# Fitting an antibody to a DUF3144 protein

Our target is a bacterial DUF3144 domain-containing protein, or possibly one domain of it: MTHDDRDNETWLLDATDEIVSAKAEIGFAAMTSIQRVTYCLWVADYGMRNAGDLTTAIDLFASFMRDGHVAAKEAGLPHSAHMFSLSIADLEARYLGLFDGVVNEIRAV

The site is mostly helical. It takes in target residues from E9 to V20, a stretch from W42 to L60 with a short loop at G52 and D53, and the pair L96 and G97.

Our binder is an antibody Fv, numbered sequentially along each chain, and it starts like this: VH: QVQLVQSGAEVKKPGASVKVSCKASGYTRRVRGINWVRQAPGQGLEWMGEIIIPRGETYYDEKFQGRVTMTRDTSISTAYMELSRLRSDDTAVYYCARNTFTPNGFTDYWGQGTTVTVSS VL: DIQMTQSPSFLSASVGDRVTITCRASQSISNRLAWYQQKPEKAPKRLIYKASNLLSGVPSRFSGSGSGTEFTLTISSLQPEDFATYYCQQYLLFSKTFGQGTKLEIK

Predicted complex (target, then binder):
């Protein structure tokens, strides 16, 4: 069994442990574009899975949509960039359907 | 399936502290946040705070600010709530809870509750 | 903190009745309102989130409505298992406030 066999939800949680530590240590802006997009994805995932909406995500990292979009474009990740370009209402409606495509894109880097 | 199992009942004297544990079992890697809610005998529900598991960030209701500390130990999938300088009106059942939103809908998970009795 | 006020505090009704419980927020919470049911000596059970969305397994006789500051929970035809205490909860911000509760008893 390898890390590549993990379902996307488990993968994201594992990746986030390292990225949260990096953010605390060097700050969000000093992280790589992949790290920044992954962090913003985790913020969205936390809100959607714990509240069923993005209220908690906004409270956790208010700029996660803008910063996620910027980081996704810098990293050349079109599915991620599209997701972070949505309105809050549209993302709330579509997040669970977009999740696997976005995570697969990030994991392929 | 995720289940939340809490530590057993506690009897404390005024001025003491109590620390209640909440262990996530089953598919523990998906627990992201734990809320703590209490209920005094014959009274309503009272939200105490939330801990965000990956980062350990905490958000407390202002009523408990300065007396409550929420922590976690990710190595054993356990969250903790500690309440200090106990008073008789802290006598209550203390619950941990989480919820999750999946393609199959919104689900709510609660621990079984921990009775804390504060008596002189 | 956002204060949540439920009305009535106590309600007596018969099986088959239609009952309505209201909840008022001290400031707008958009639609970030949940409803909970609690039976004696049991943990609360969330019924509704986002003001009107039922959780999995909640019977369709339960419905919620409202936005802003005024919200309602309706049970269209009361069943014996519905006699319980009901709470609203706002979750607009990290501070999540419960209403004081409405005890629904059999007449």
């Amino acid at each position: 069994m390898t890390h590549d066999d993990r379902d996307n939800e488990t993968w994201l949680l594992d990746a986030t442990d390292e990225i949260v530590s990096a953010k605390a240590e060097i700050g969000f802006a000093a992280m790589t574009s992949i790290q920044r997009v992954t962090y913003c994805l985790w913020v969205a995932d936390y809100g959607m899975r714990n509240a069923g909406d993005l209220t908690t995500a906004i409270d956790l990292f208010a700029s996660f949509m803008r910063d996620g979009h910027v980081a996704a474009k810098e990293a050349g990740l079109p599915h991620s960039a599209h997701m972070f370009s949505l309105s809050i209402a549209d993302l709330e409606a579509r997040y669970l359907g977009l999740f696997d495509g976005v995570v697969n894109e990030i994991r392929a880097v | 399936q995720v289940q939340l199992v809490q530590s057993g009942a506690e009897v404390k004297k005024p001025g003491a502290s109590v620390k209640v544990s909440c262990k996530a079992s089953g598919y523990t890697r998906r627990v992201r946040g734990i809320n703590w809610v209490r209920q005094a005998p014959g009274q309503g529900l009272e939200w105490m705070g939330e801990i965000i598991i990956p980062r350990g960030e905490t958000y407390y209701d202002e009523k408990f600010q300065g007396r409550v500390t929420m922590t976690r130990d990710t190595s054993i999938s356990t969250a903790y709530m500690e309440l200090s300088r106990l008073r008789s009106d802290d006598t209550a059942v203390y619950y941990c809870a989480r919820n999750t939103f999946t393609p199959n809908g919104f689900t709510d998970y609660w621990g079984q509750g921990t009775t804390v009795t504060v008596s002189s | 903190d956002i204060q949540m006020t439920q009305s009535p505090s106590f309600l007596s009704a018969s099986v088959g009745d239609r009952v309505t419980i209201t909840c008022r927020a001290s400031q707008s919470i958009s639609n970030r309102l949940a409803w909970y049911q609690q039976k004696p000596e049991k943990a609360p059970k969330r019924l509704i989130y986002k003001a009107s969305n039922l959780l999995s397994g909640v019977p369709s006789r339960f419905s919620g409505s409202g936005s802003g500051t005024e919200f309602t929970l309706t049970i269209s035809s009361l069943q014996p298992e519905d006699f319980a205490t009901y709470y609203c909860q706002q979750y607009l911000l990290f501070s999540k406030t419960f209403g004081q509760g409405t005890k629904l008893e059999i007449k």

All the structures and effects we discuss are a model's predictions, plausible but untested by experiment. Each round edits the best design so far, which we call the incumbent.

## The heavy-chain CDR loops

Round one is heavy-chain R32->Y, in CDR-H1. The starting antibody has no reliable placement, so we cannot say what the arginine touches. The edit is predicted to destabilize the complex. The placement stays uncertain, leaving no contacts to explain why.

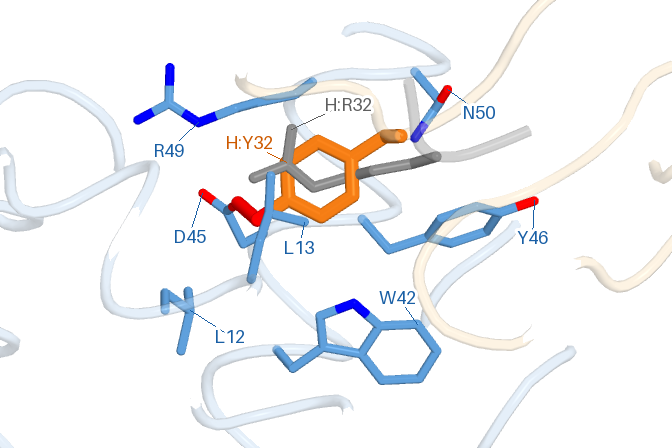
Heavy-chain R32->Y with target W42, D45 and R49, the old side chain in gray, the new in orange and target residues in blue. Here and below, any dashes link polar atoms that lie close in one sampled model; a bond that most other predictions lack is treated as absent in the text.

Round two is heavy-chain T100->Y, in CDR-H3, where the threonine's contacts are equally unknown. Predicted affinity rises sharply, and this becomes the incumbent. The antibody now settles into place, its tyrosine hydrogen-bonding to target E9 and R49 and lying against both. A ring tipped with a hydroxyl probably suits this charged pair, offering reach and surface without adding charge.

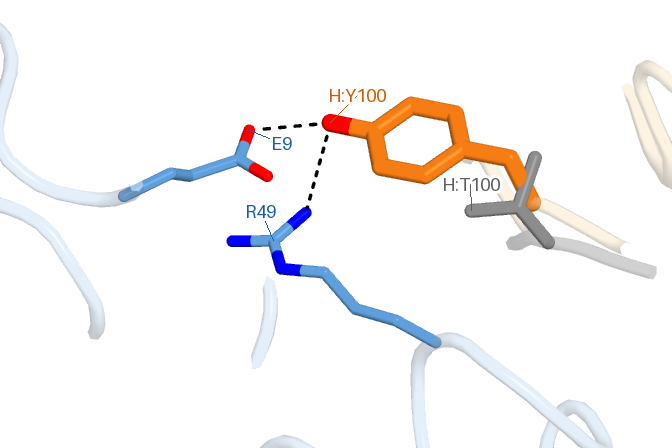
Heavy-chain T100->Y beside target E9 and R49.

Next door, round three makes heavy-chain F101->D. The phenylalanine rests against target R49, G52 and L96, with a backbone-to-backbone hydrogen bond to R49. Introducing aspartate greatly decreases predicted affinity, so phenylalanine stays. The model can no longer place the antibody, likely because a small, charged group cannot cover the surface the ring buries.

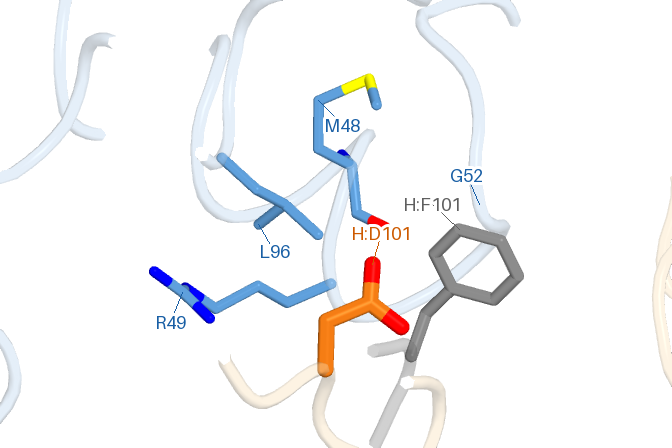
Heavy-chain F101->D with target M48, R49, G52 and L96.

Round four is heavy-chain I52->V, in CDR-H2, where isoleucine meets the rings of target W42 and Y46. The computed verdict is unfavorable. Valine reaches both rings but, being one carbon smaller, probably fits less snugly. Other contacts shift too: heavy-chain R29 gains a salt bridge to target D14, while light-chain F94 leaves target Y46.

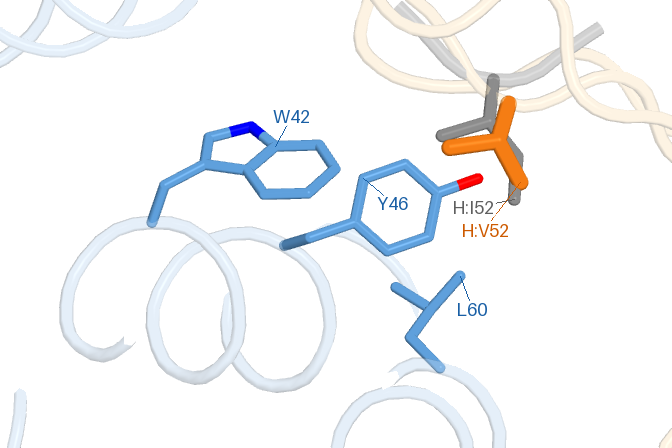
Heavy-chain I52->V with target W42, Y46 and L60.

## Around target N50 and A51

Round five combines heavy-chain G33->S + F106->Y. The glycine grazes target Y46 and N50, and the phenylalanine sits against N50 and A51. Carrying both edits, the antibody is expected to attach less firmly. Serine leans on target Y46 and the light chain picks up contacts, but the tyrosine finds no lasting partner. We cannot divide the blame from this pair alone.

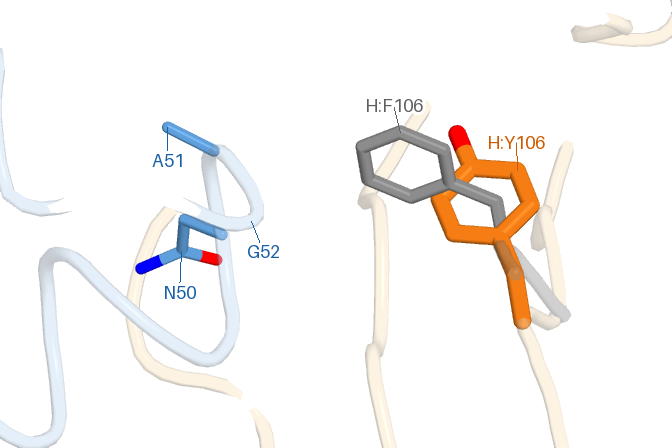
Heavy-chain F106->Y with target N50, A51 and G52.

Round six makes heavy-chain F106->Y by itself, replacing that same ring on target N50 and A51. It is predicted to destabilize the complex severely, and no dependable placement remains. Perhaps the spot has little room for a polar hydroxyl. The serine in the previous round apparently softens the damage, though how is unclear.

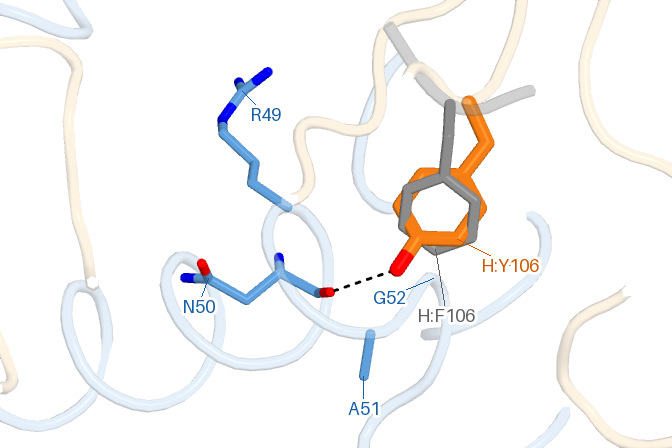
Heavy-chain F106->Y with target R49, N50, A51 and G52.

Round seven swaps the same ring for an amide, heavy-chain F106->N. Modelled affinity falls, and the incumbent stands. Asparagine makes no consistent contact, and heavy-chain R30 slips off target T10 and L13. Both replacements are more polar than phenylalanine, suggesting that this spot prefers a plain hydrophobic ring.

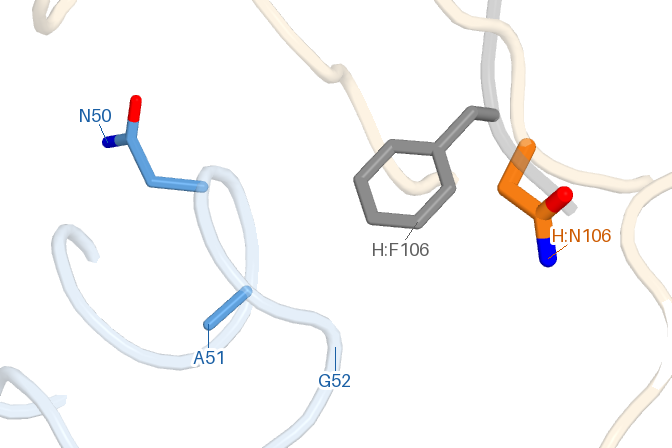
Heavy-chain F106->N with target N50, A51 and G52.

## The patches at target L96 and V20

Round eight is heavy-chain P103->Y, where proline touches target L96. Introducing tyrosine increases predicted affinity, and we carry it forward. It keeps that contact and hydrogen-bonds to the backbone of target G97. Meanwhile, target N50 gains a hydrogen bond from heavy-chain E50 and loses touch with heavy-chain F106. The benefit may come from the new bonds, or simply from freeing the loop of proline's constraint.

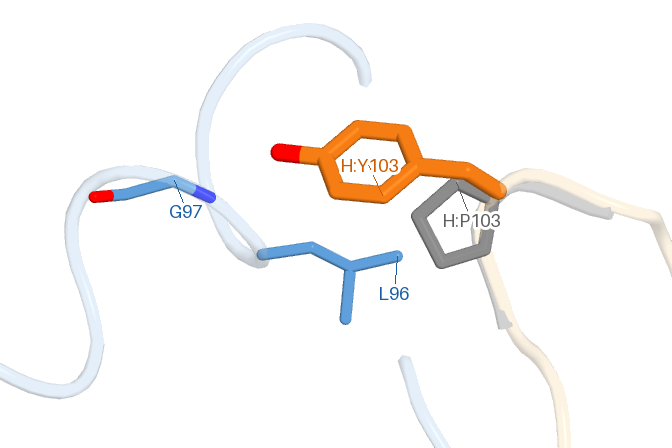
Heavy-chain P103->Y beside target L96 and G97.

Round nine pairs heavy-chain G33->A + R55->S. The glycine just brushes target N50, while the arginine lies against target V20 and W42 and hydrogen-bonds to Y39. The computed verdict is favorable, and both edits join the incumbent. Alanine lightly touches target Y46 and N50, serine keeps only V20, and heavy-chain R32 now reaches target W42. Removing a bulky side chain may let its neighbors settle, but neither edit can take the credit separately.

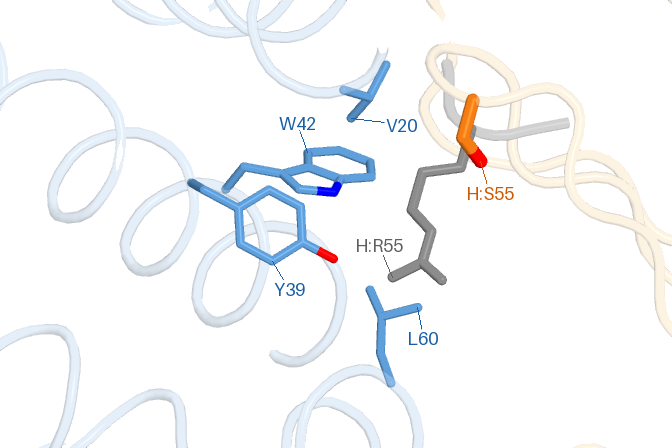
Heavy-chain R55->S with target V20, Y39, W42 and L60.

## The charged cluster at target E9, D45 and R49

Round ten is heavy-chain A33->G + Y100->R. The alanine skims target Y46 and N50, and the tyrosine lies on E9 and R49, hydrogen-bonding to E9. With this pair, the antibody is expected to attach far less firmly. Glycine keeps the light contacts. Arginine forms a salt bridge with target E9 but brings its positive charge close to target R49, which loses a hydrogen bond to the heavy-chain F101 backbone. Repulsion is plausible, although the glycine may contribute.

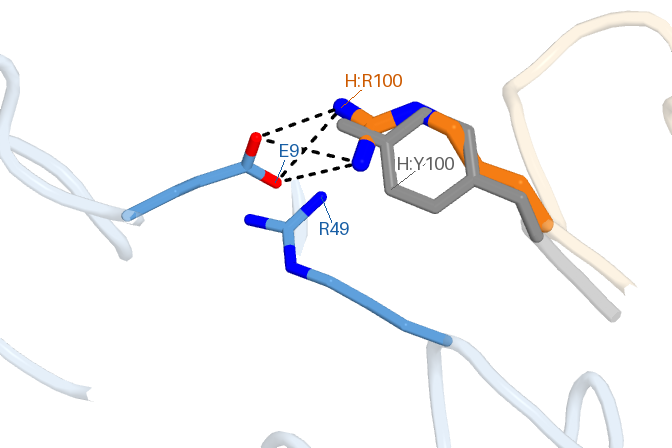
Heavy-chain Y100->R beside target E9 and R49.

Round eleven is heavy-chain R32->L + Y100->Q. This arginine forms salt bridges with target E9 and D45 and presses against L13, W42 and the like-charged R49; the tyrosine again covers E9 and R49. The pair is predicted to destabilize the complex greatly. The antibody has no clear placement, probably because two grips on one charged cluster go at once.

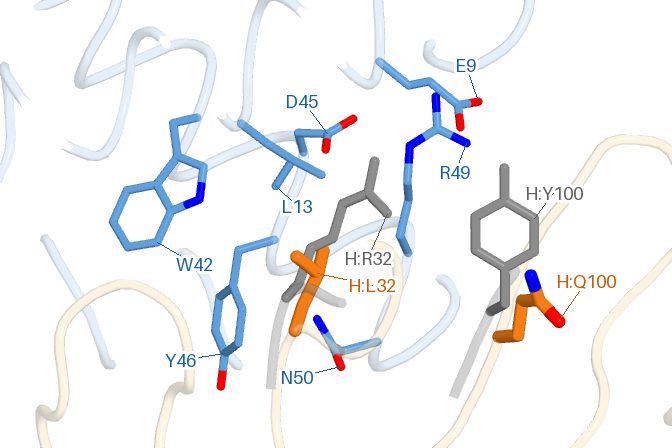
Heavy-chain R32->L + Y100->Q with target E9, L13, W42, D45 and R49.

Round twelve makes heavy-chain R32->K + A33->G, replacing that same bridging arginine and the alanine near target Y46 and N50. Predicted affinity falls steeply. Lysine keeps the salt bridge to target D45 and touches L13 and Y46, but misses E9 and W42. Glycine's contacts stay faint, and heavy-chain F101 again loses a backbone hydrogen bond to target R49.

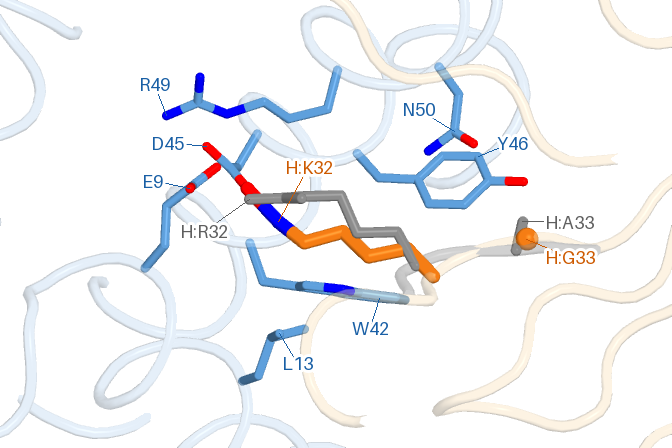
Heavy-chain R32->K + A33->G with target E9, L13, D45, Y46 and N50.

Round thirteen isolates heavy-chain R32->K, removing only the arginine between target E9 and D45. Introducing lysine greatly decreases modelled affinity, even with the alanine in place. It turns toward target L13 and T16 and pairs with D17, giving up both original salt bridges. So positive charge seems insufficient here: arginine's broad, forked tip spans two acids, which lysine manages in neither variant.

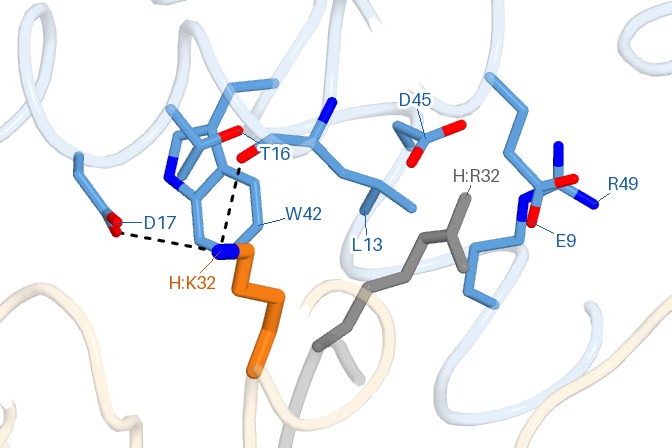
Heavy-chain R32->K with target E9, L13, T16, D17 and D45.

## Contacts at target D14, D59 and L96

Round fourteen is heavy-chain R30->H + light-chain L93->F. The arginine forms salt bridges with target D14 and D17, rests on L13 and hydrogen-bonds to its backbone. The leucine touches target D59. The computed verdict is unfavorable. Histidine moves to hydrogen-bond with target D7 and T10, while phenylalanine covers target T55 and D59. The lost salt bridges may be the cost, even though heavy-chain R29 picks up target D14, but we cannot separate the edits.

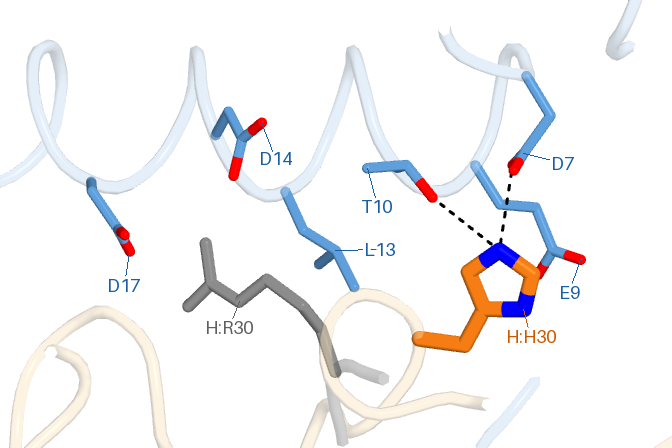
Heavy-chain R30->H with target D7, T10, L13, D14 and D17.

Round fifteen is heavy-chain Y103->T, where tyrosine touches target L96 and hydrogen-bonds to the G97 backbone. Carrying threonine, the antibody is expected to attach about as firmly, and the incumbent keeps its tyrosine. Threonine holds the contact with target L96 without the hydrogen bond. This suggests that the earlier gain owes more to replacing proline than to that bond.

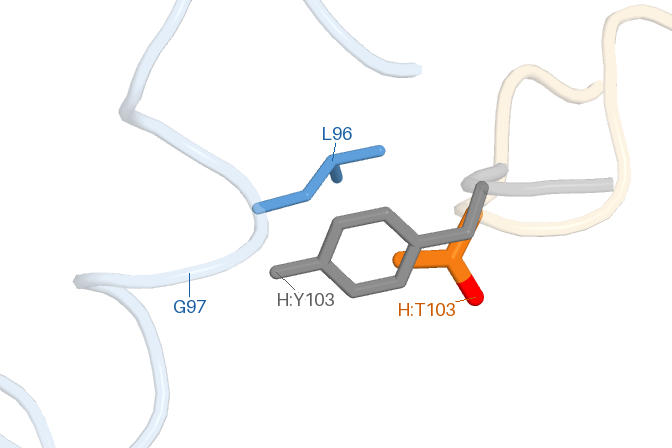
Heavy-chain Y103->T beside target L96 and G97.

## The interface as a whole

The best design comes from round nine and carries heavy-chain G33->A + R55->S + T100->Y + P103->Y. It is placed with confidence and predicted to bind far better than the start.

Its sequence is: VH: QVQLVQSGAEVKKPGASVKVSCKASGYTRRVRAINWVRQAPGQGLEWMGEIIIPSGETYYDEKFQGRVTMTRDTSISTAYMELSRLRSDDTAVYYCARNYFTYNGFTDYWGQGTTVTVSS VL: DIQMTQSPSFLSASVGDRVTITCRASQSISNRLAWYQQKPEKAPKRLIYKASNLLSGVPSRFSGSGSGTEFTLTISSLQPEDFATYYCQQYLLFSKTFGQGTKLEIK

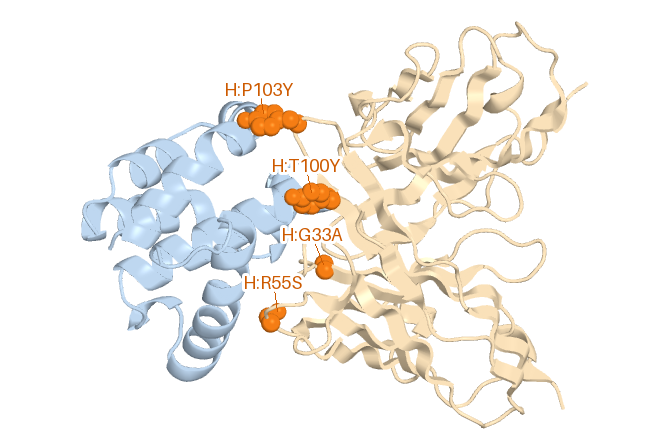
The whole complex, with the target pale blue, the antibody pale orange and the side chains that differ from the start as orange spheres.

So what does this target want? At its charged cluster of E9, D45 and R49, the predictions favor arginine at heavy-chain 32, bridging both acids, and a neutral tyrosine at heavy-chain 100. They favor hydrophobic cover nearby: phenylalanines at heavy-chain 101 and 106 along target R49 to G52, and isoleucine at heavy-chain 52 against target W42 and Y46. Heavy-chain 103 is more forgiving, with tyrosine or threonine meeting target L96.

More tentatively, since the evidence comes from paired edits, they favor arginine at heavy-chain 30 facing target D14 and D17, along with alanine at heavy-chain 33 and serine at 55.

As for what to avoid in the heavy chain, the predictions argue against lysine at 32, a shorter side chain at 52, aspartate at 101, proline at 103, polar replacements at 106, and probably a positive charge at 100 beside target R49.